# A minibinder against a DUF4426 domain-containing protein

The target was a DUF4426 domain-containing protein from Gammaproteobacteria, possibly represented here by a single domain.

Target sequence: MSKFFLVNLIASIMLFSLPSQAEQKAQLGNYEVHYVAFNSTFIPAEVAKIYGLQRSRYNGLINITVLDSKSANKTPVAVNISGTARNLIGNQKNLEFKEIREGESIYYIAELRHSNEETFRFKLTIDDGKSQQLLEFQQKFYVD

Its binding site combined a sheet face with neighboring helices and loops, and was engaged by a helical minibinder of 72 residues.

Starting binder: SLRRLYRKLFPVLRRAQREGAPAAEIRRALFREGRREAREGNASPHTGEQAAQILFEFRGGPMMSALEAFAQ

Here is the predicted structure of the unmutated complex.
Amino acid sequence: MSKFFLVNLIASIMLFSLPSQAEQKAQLGNYEVHYVAFNSTFIPAEVAKIYGLQRSRYNGLINITVLDSKSANKTPVAVNISGTARNLIGNQKNLEFKEIREGESIYYIAELRHSNEETFRFKLTIDDGKSQQLLEFQQKFYVD
Amino acid sequence: SLRRLYRKLFPVLRRAQREGAPAAEIRRALFREGRREAREGNASPHTGEQAAQILFEFRGGPMMSALEAFAQ
Repeated sequence: MSKFFLVNLIASIMLFSLPSQAEQKAQLGNYEVHYVAFNSTFIPAEVAKIYGLQRSRYNGLINITVLDSKSANKTPVAVNISGTARNLIGNQKNLEFKEIREGESIYYIAELRHSNEETFRFKLTIDDGKSQQLLEFQQKFYVD
Repeated sequence: SLRRLYRKLFPVLRRAQREGAPAAEIRRALFREGRREAREGNASPHTGEQAAQILFEFRGGPMMSALEAFAQ
């Protein structure tokens, strides 16, 4: 009896040991907000130059997209985004978001200098002129 | 290299788009390929997944053309 239960417990634990996935979008009020943070070296130099972004092993990018979840086609929404990135030691940096419009798409990109394996907690305020929403997420950056 | 990684990821994305796959299926296919590249030693695990996520998030924008040209 006990050996049978132990085997089942171990098998159950192994089935639940799948890697966790980072949250890639959040429902905030009437908005679906997509976010991704990554090293600027993932953007080719030509593309970074077009958008005025610094490409460096020590420069990270945060991309935010805000969609109206109540619209049939999840129409992009222009907003004001402000906020901070705080590392695990408690050092805080203010973020400046650039609005980039490409066709019907609206992107918000901020730059963040980082060290190898530095983890930041982001706290972003998304303001549509009527209300404010808070977006929080974490991202670890690498220097390759 | 990053160019090799995008060269592997773009056919996966374009096939899924041609087949009309929903966004979740596109994301899974891209992450699966990024993880495969990492298992084969062609990328670190974080690099493979990050490239997949970038390609997924930018799939509908003009950056896509520039990224695809870079992968050639």

Initially, the binder's third helix lay across the target's Val36, Phe38 and Phe42, while its first helix also reached Phe42 and its fourth covered the target's Pro44, Val47 and Tyr51. All structures, and all verdicts on whether binding rose, fell or held, came from computation rather than measurement. Substitutions were always in the binder, and each mutant was compared with the parent sequence, the best design up to that point.

## The aromatic patch and its borders

The first mutant changed arginine 35 to glutamine and alanine 51 to asparagine, and was predicted to bind worse. In the parent, Arg35 had only grazed the target's Gln21, whereas Ala51 had rested against the target's Phe42. A larger, polar amide may have fitted poorly beside that ring, but the mutant could not be placed reliably on the target, and neither substitution was tested alone.

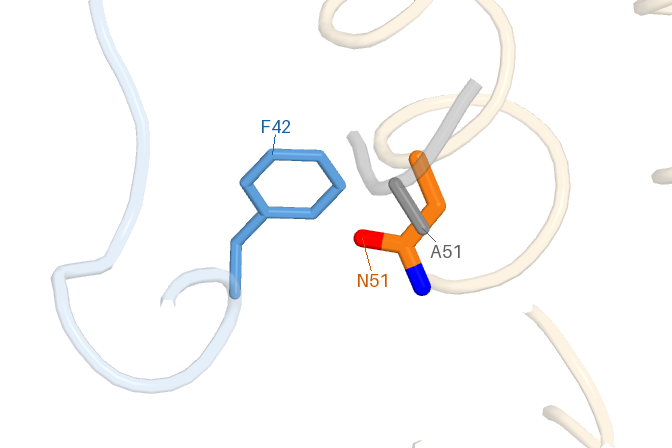
Alanine 51 to asparagine near the target's Phe42, with the old side chain gray, the new one orange and target residues blue. In every panel, a dashed line is a polar contact in that particular model; the text follows the consensus of the predictions, so the two can differ.

Threonine 47 to valine was expected to come out level with the parent sequence. Both side chains, in the third helix, lay against the target's Phe42. Valine has nearly the shape of threonine, so the hydroxyl appeared dispensable.

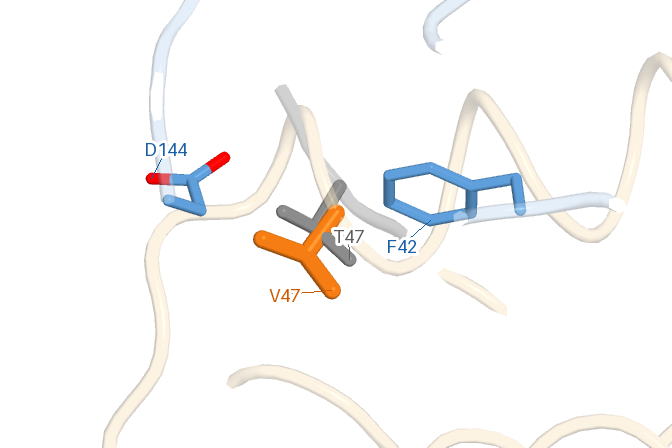
Threonine 47 to valine, with the target's Phe42 and Asp144.

For histidine 46 to phenylalanine together with phenylalanine 70 to isoleucine, the prediction was unfavorable. His46 had touched the target's Tyr142, and Phe70, near the binder's end, had covered the target's Pro44. The mutant's binding mode was too uncertain to show which change mattered.

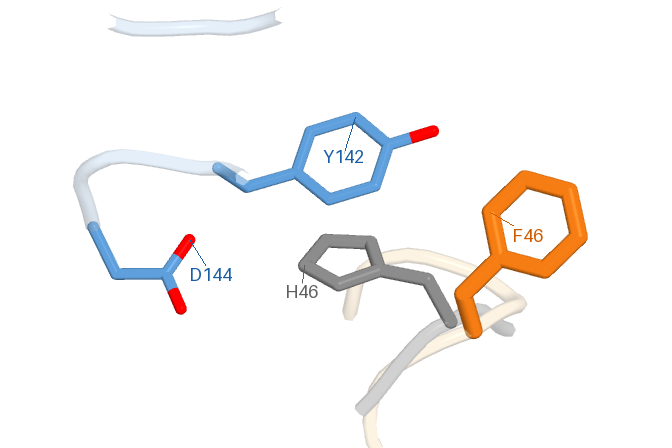
Histidine 46 to phenylalanine, overlaid on the parent's pose, with the target's Tyr142 and Asp144.

Leucine 2 to tyrosine, with phenylalanine 58 to histidine, made the modelled binder hold less tightly. Leu2 had met the target's Phe42, and Phe58 had nestled among the target's Phe38, Asn63 and Tyr107. A smaller, more polar ring may have suited that largely aromatic setting less well, although no dependable complex emerged to support this.

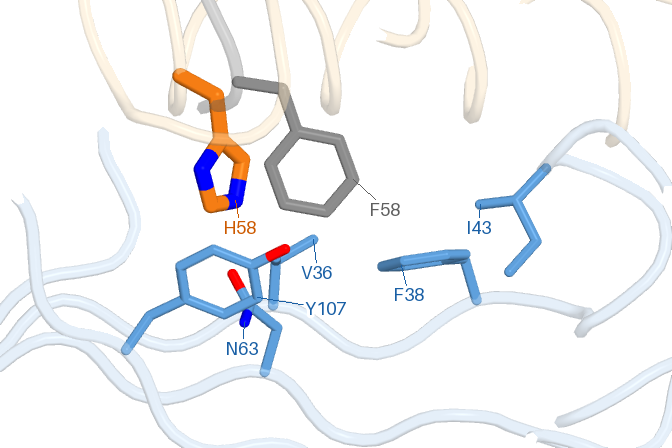
Phenylalanine 58 to histidine among the target's Val36, Phe38, Ile43, Asn63 and Tyr107.

## The first and fourth helices

Applied to the parent sequence, alanine 38 to valine and alanine 66 to lysine strongly favored predicted binding. Position 38, in the second helix, made no lasting target contact in either form. Ala66 had touched the target's Val47; Lys66 also lay along Tyr51 and formed a salt bridge with Glu102. Lysine plausibly suited this spot because its hydrocarbon stem could cover nonpolar surface while its charged tip reached the acid.

Elsewhere, the binder's His46, Phe58 and Met63 gained contact with the target's Asp144, Val36 and Ile43, respectively. Lys66 offered the clearer explanation, but a contribution from Val38 could not be excluded. Both were carried forward in the new parent sequence.

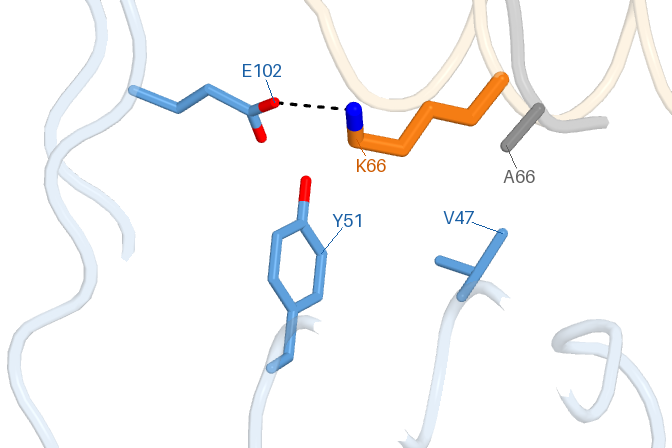
Alanine 66 to lysine, with the target's Val47, Tyr51 and Glu102.

With leucine 2 changed to glutamine and phenylalanine 70 to tyrosine, the binder was predicted to bind worse. The new residues still met the target's Phe42 and Pro44, respectively, but the binder's Lys66 lost touch with the target's Tyr51. Both substitutions added polarity against nonpolar partners, a possible cost that could not be divided between them.

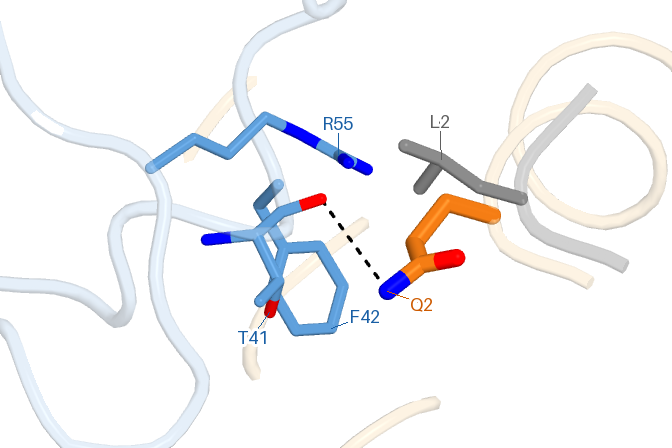
Leucine 2 to glutamine near the target's Thr41, Phe42 and Arg55.

Leucine 2 to glycine, on its own, was expected to fall far behind the parent sequence. Contact with the target's Phe42 disappeared at this position, and the binder's Phe58, Pro62 and Met63 lost contact with the target's Val36, Tyr107 and Ile43, respectively. These distant losses suggested that the leucine helped seat the whole binder, though glycine may also have loosened the first helix.

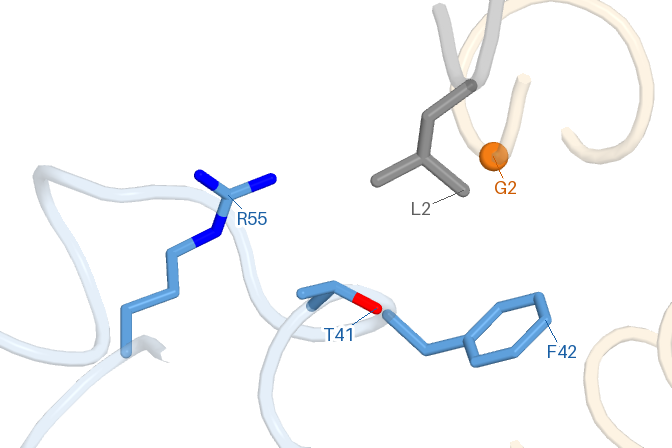
Leucine 2 to glycine near the target's Thr41, Phe42 and Arg55.

For methionine 63 to tyrosine, the computed effect was strongly unfavorable. From the fourth helix, Met63 had fitted among the target's Ile43, Val47, Tyr51 and Tyr107, with a backbone hydrogen bond to Tyr107. Tyrosine retained only Val47 and Tyr51, while the binder's Phe58 and Lys66 parted from the target's Tyr107 and Tyr51, respectively. A rigid ring probably could not follow the recess as flexible methionine had.

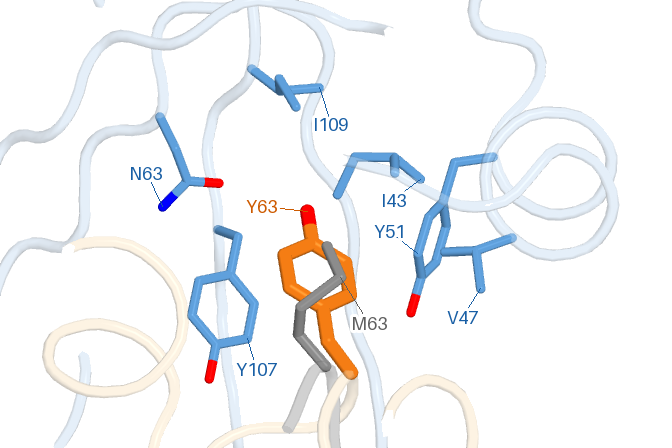
Methionine 63 to tyrosine among the target's Ile43, Val47, Tyr51 and Tyr107.

## The sheet face and its margins

Phenylalanine 56 to histidine loosened the binder's predicted hold. Phe56, in the third helix, had leaned on the target's Glu23; histidine made no persistent contact, and the binder's Lys66 again left the target's Tyr51. The larger, nonpolar ring may have packed better along the glutamate's carbon stem.

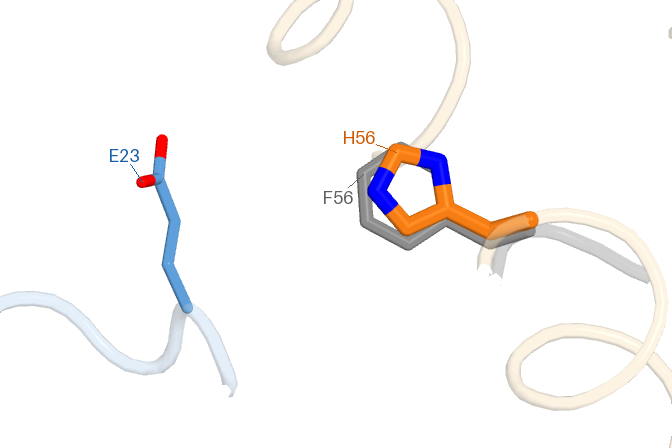
Phenylalanine 56 to histidine beside the target's Glu23.

Together, phenylalanine 58 to tyrosine and methionine 63 to isoleucine strongly disfavored modelled binding. Tyr58 kept the phenylalanine's contacts and added a hydrogen bond to the target's Asn63. Ile63, however, lost the target's Ile43 and Tyr107, and the binder's Lys66 lost the target's Tyr51. The resemblance to the earlier tyrosine 63 mutant suggested a need for methionine's unbranched reach, without clearing Tyr58 of blame.

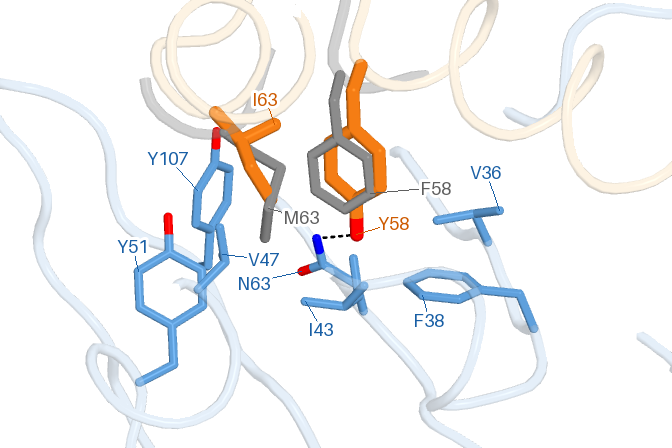
Phenylalanine 58 to tyrosine and methionine 63 to isoleucine, with the target's Val36, Phe38, Ile43, Val47, Tyr51, Asn63 and Tyr107.

Carrying arginine 28 to lysine and histidine 46 to methionine, the binder was predicted to bind far worse. Position 28 gave up a marginal contact with the target's Gln21. Met46 still touched the target's Tyr142 but lost histidine's packing and hydrogen bond with Asp144, a plausible cost of removing the polar ring.

Backbone hydrogen bonds also shifted: the binder's Gln50, Phe58 and Gly60 gained them with the target's Ala37, Tyr107 and Ser105, respectively, while its Met63 lost the one to Tyr107. The binder's Phe58 also left the target's Val36. New hydrogen bonds alone were therefore a poor guide to the outcome.

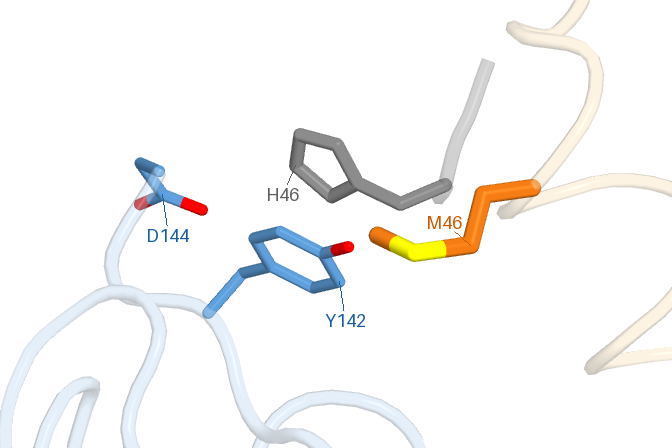
Histidine 46 to methionine, with the target's Tyr142 and Asp144.

Glutamate 57 to histidine was expected to come out ahead of the parent sequence. Glu57, in the third helix, had touched only the target's Val36. His57 spread over the target's His34, Tyr35 and Val36 and hydrogen-bonded to Asn63. Its flat, polar ring apparently suited a strand surface offering both packing and a bonding partner. This substitution joined Val38 and Lys66 in the parent sequence.

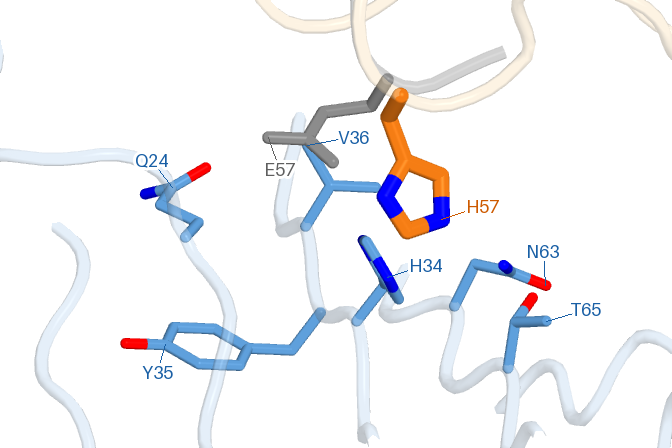
Glutamate 57 to histidine, with the target's His34, Tyr35, Val36 and Asn63.

## Around the target's Phe42 and Pro44

For glutamate 49 to lysine combined with leucine 67 to glutamine, the prediction was strongly unfavorable. Position 49 had no stable target contact before or after. Gln67 still touched the target's Pro44, as leucine had, but the binder's Met63 lost its backbone hydrogen bond to the target's Tyr107. Either a polar amide against proline or the charge reversal could have been costly; the contacts alone did not explain so large a drop.

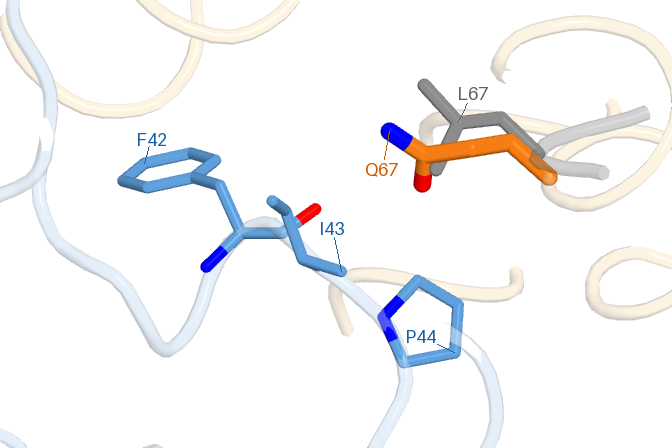
Leucine 67 to glutamine near the target's Phe42, Ile43 and Pro44.

Leucine 2 to asparagine, with histidine 46 to tryptophan, made the modelled binder stick less tightly. Asn2 stayed against the target's Phe42 and added a hydrogen bond to the backbone of Thr41. Trp46 kept the target's Tyr142 and Asp144 and reached Asn39 and Phe42, but lacked the hydrogen bond to Asp144. Losing that bond, or leucine's nonpolar surface, may have outweighed the wider contact.

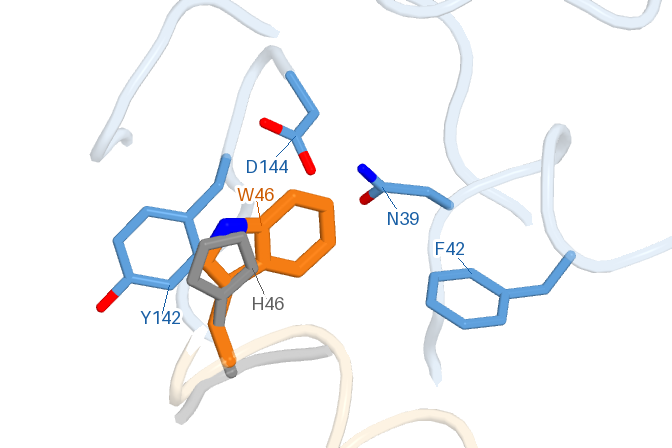
Histidine 46 to tryptophan among the target's Asn39, Phe42, Tyr142 and Asp144.

Applied to the parent sequence, glutamine 50 to asparagine and phenylalanine 70 to proline disfavored predicted binding. Gln50 had hydrogen-bonded to the backbone of the target's Ala37 and lain against Phe38 and Phe42; the shorter asparagine reached only Phe42. Pro70 lost the target's Pro44 and may have disturbed the end of the fourth helix.

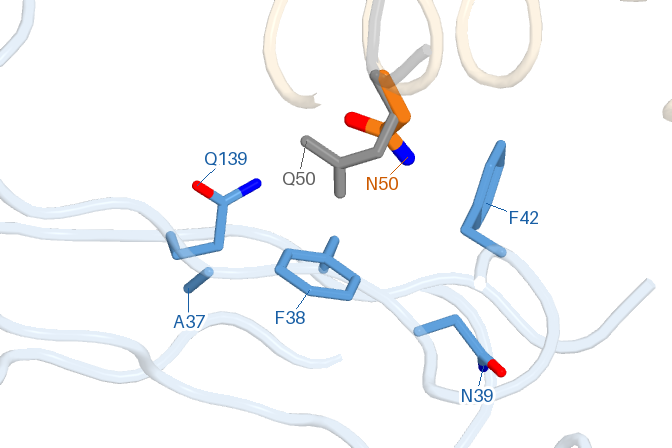
Glutamine 50 to asparagine, with the target's Ala37, Phe38 and Phe42.

With phenylalanine 70 changed to alanine, the binder was predicted to bind about the same. Alanine still touched the target's Pro44, so the ring appeared unnecessary. This made the shortened side chain at position 50 a likelier cause of the preceding result, although proline's effect on the backbone remained possible.

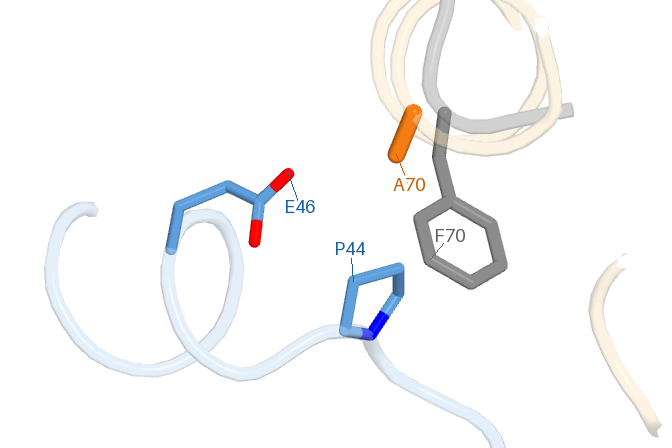
Phenylalanine 70 to alanine, with the target's Pro44 and Glu46.

## The second and third helices and the following loop

Phenylalanine 31 to tyrosine was expected to come out level with the parent sequence. Neither ring, on the second helix, engaged the target consistently, so the added hydroxyl presumably had little to gain or disturb.

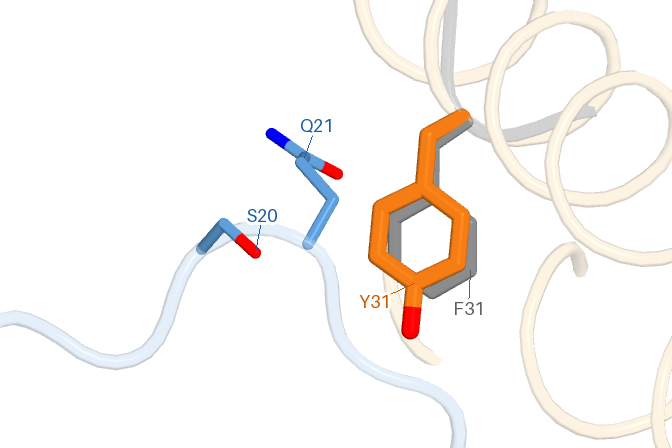
Phenylalanine 31 to tyrosine near the target's Ser20 and Gln21.

For histidine 46 to methionine paired with isoleucine 54 to tryptophan, the computed effect was strongly unfavorable. His46 had hydrogen-bonded to the target's Asp144, and Ile54 had sat against the target's Phe38 and Phe42. No trustworthy binding arrangement was found. Tryptophan may have crowded those rings, but Met46 had already appeared in another much poorer mutant and could also have been responsible.

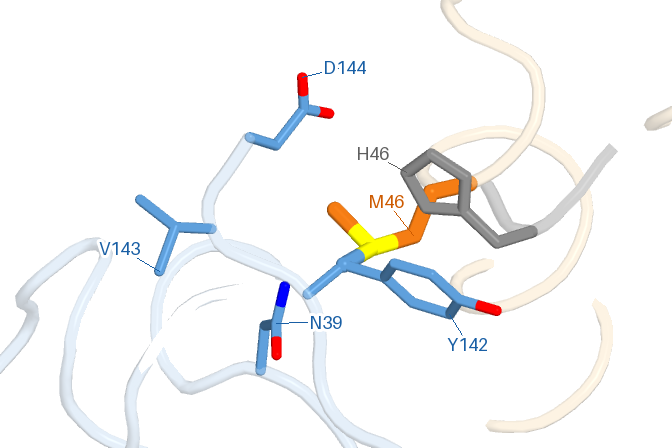
Histidine 46 to methionine near the target's Asn39, Tyr142, Val143 and Asp144.

Arginine 59 to glycine weakened the binder's predicted grip. Neither residue, in the loop after the third helix, held a target contact, so the interface gave no direct explanation. Added flexibility or lost positive charge might have contributed.

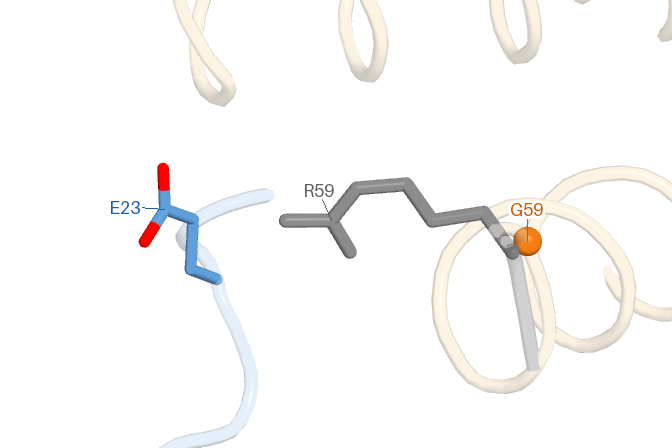
Arginine 59 to glycine near the target's Glu23.

## What the target favored

The best design carried alanine 38 to valine, glutamate 57 to histidine and alanine 66 to lysine. It was predicted to bind far better than the starting sequence, with a confidently modelled interface.

Final binder: SLRRLYRKLFPVLRRAQREGAPAAEIRRALFREGRREVREGNASPHTGEQAAQILFHFRGGPMMSKLEAFAQ

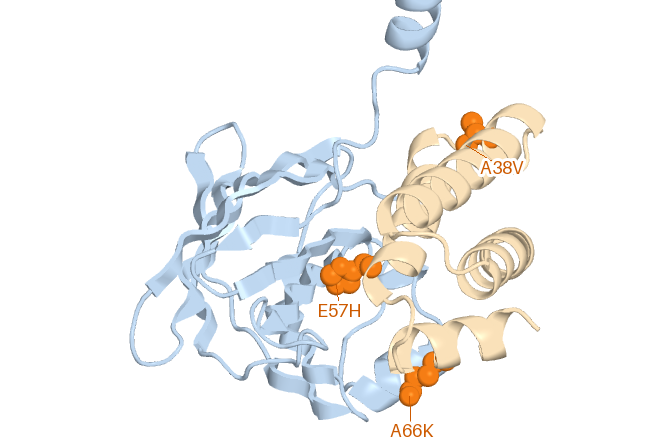
The whole final complex, with the target pale blue, the binder pale orange and side chains differing from the start as orange spheres.

The predictions favored a nonpolar center, with the binder's Leu2, Ile54 and Phe58 covering the target's Phe38 and Phe42, and flexible Met63 reaching the target's Ile43 and Tyr107. Leu2 and Met63 had the firmest support, from single substitutions, as did the nonpolar ring of the binder's Phe56 beside the target's Glu23.

Around that center, they favored polar side chains that both packed and met a specific partner: the binder's His57 with the target's Asn63 and, on evidence from paired substitutions, Lys66 with Glu102, His46 with Asp144 and Gln50 with the Ala37 backbone.

The binder tolerated valine at 47, tyrosine at 31 and alanine at 70. The predictions argued against glycine at 2 or 59, histidine at 56 and tyrosine at 63 and, less certainly, against branching at 63, extra bulk at 54, and polar replacements at 2, 51, 58 or 67.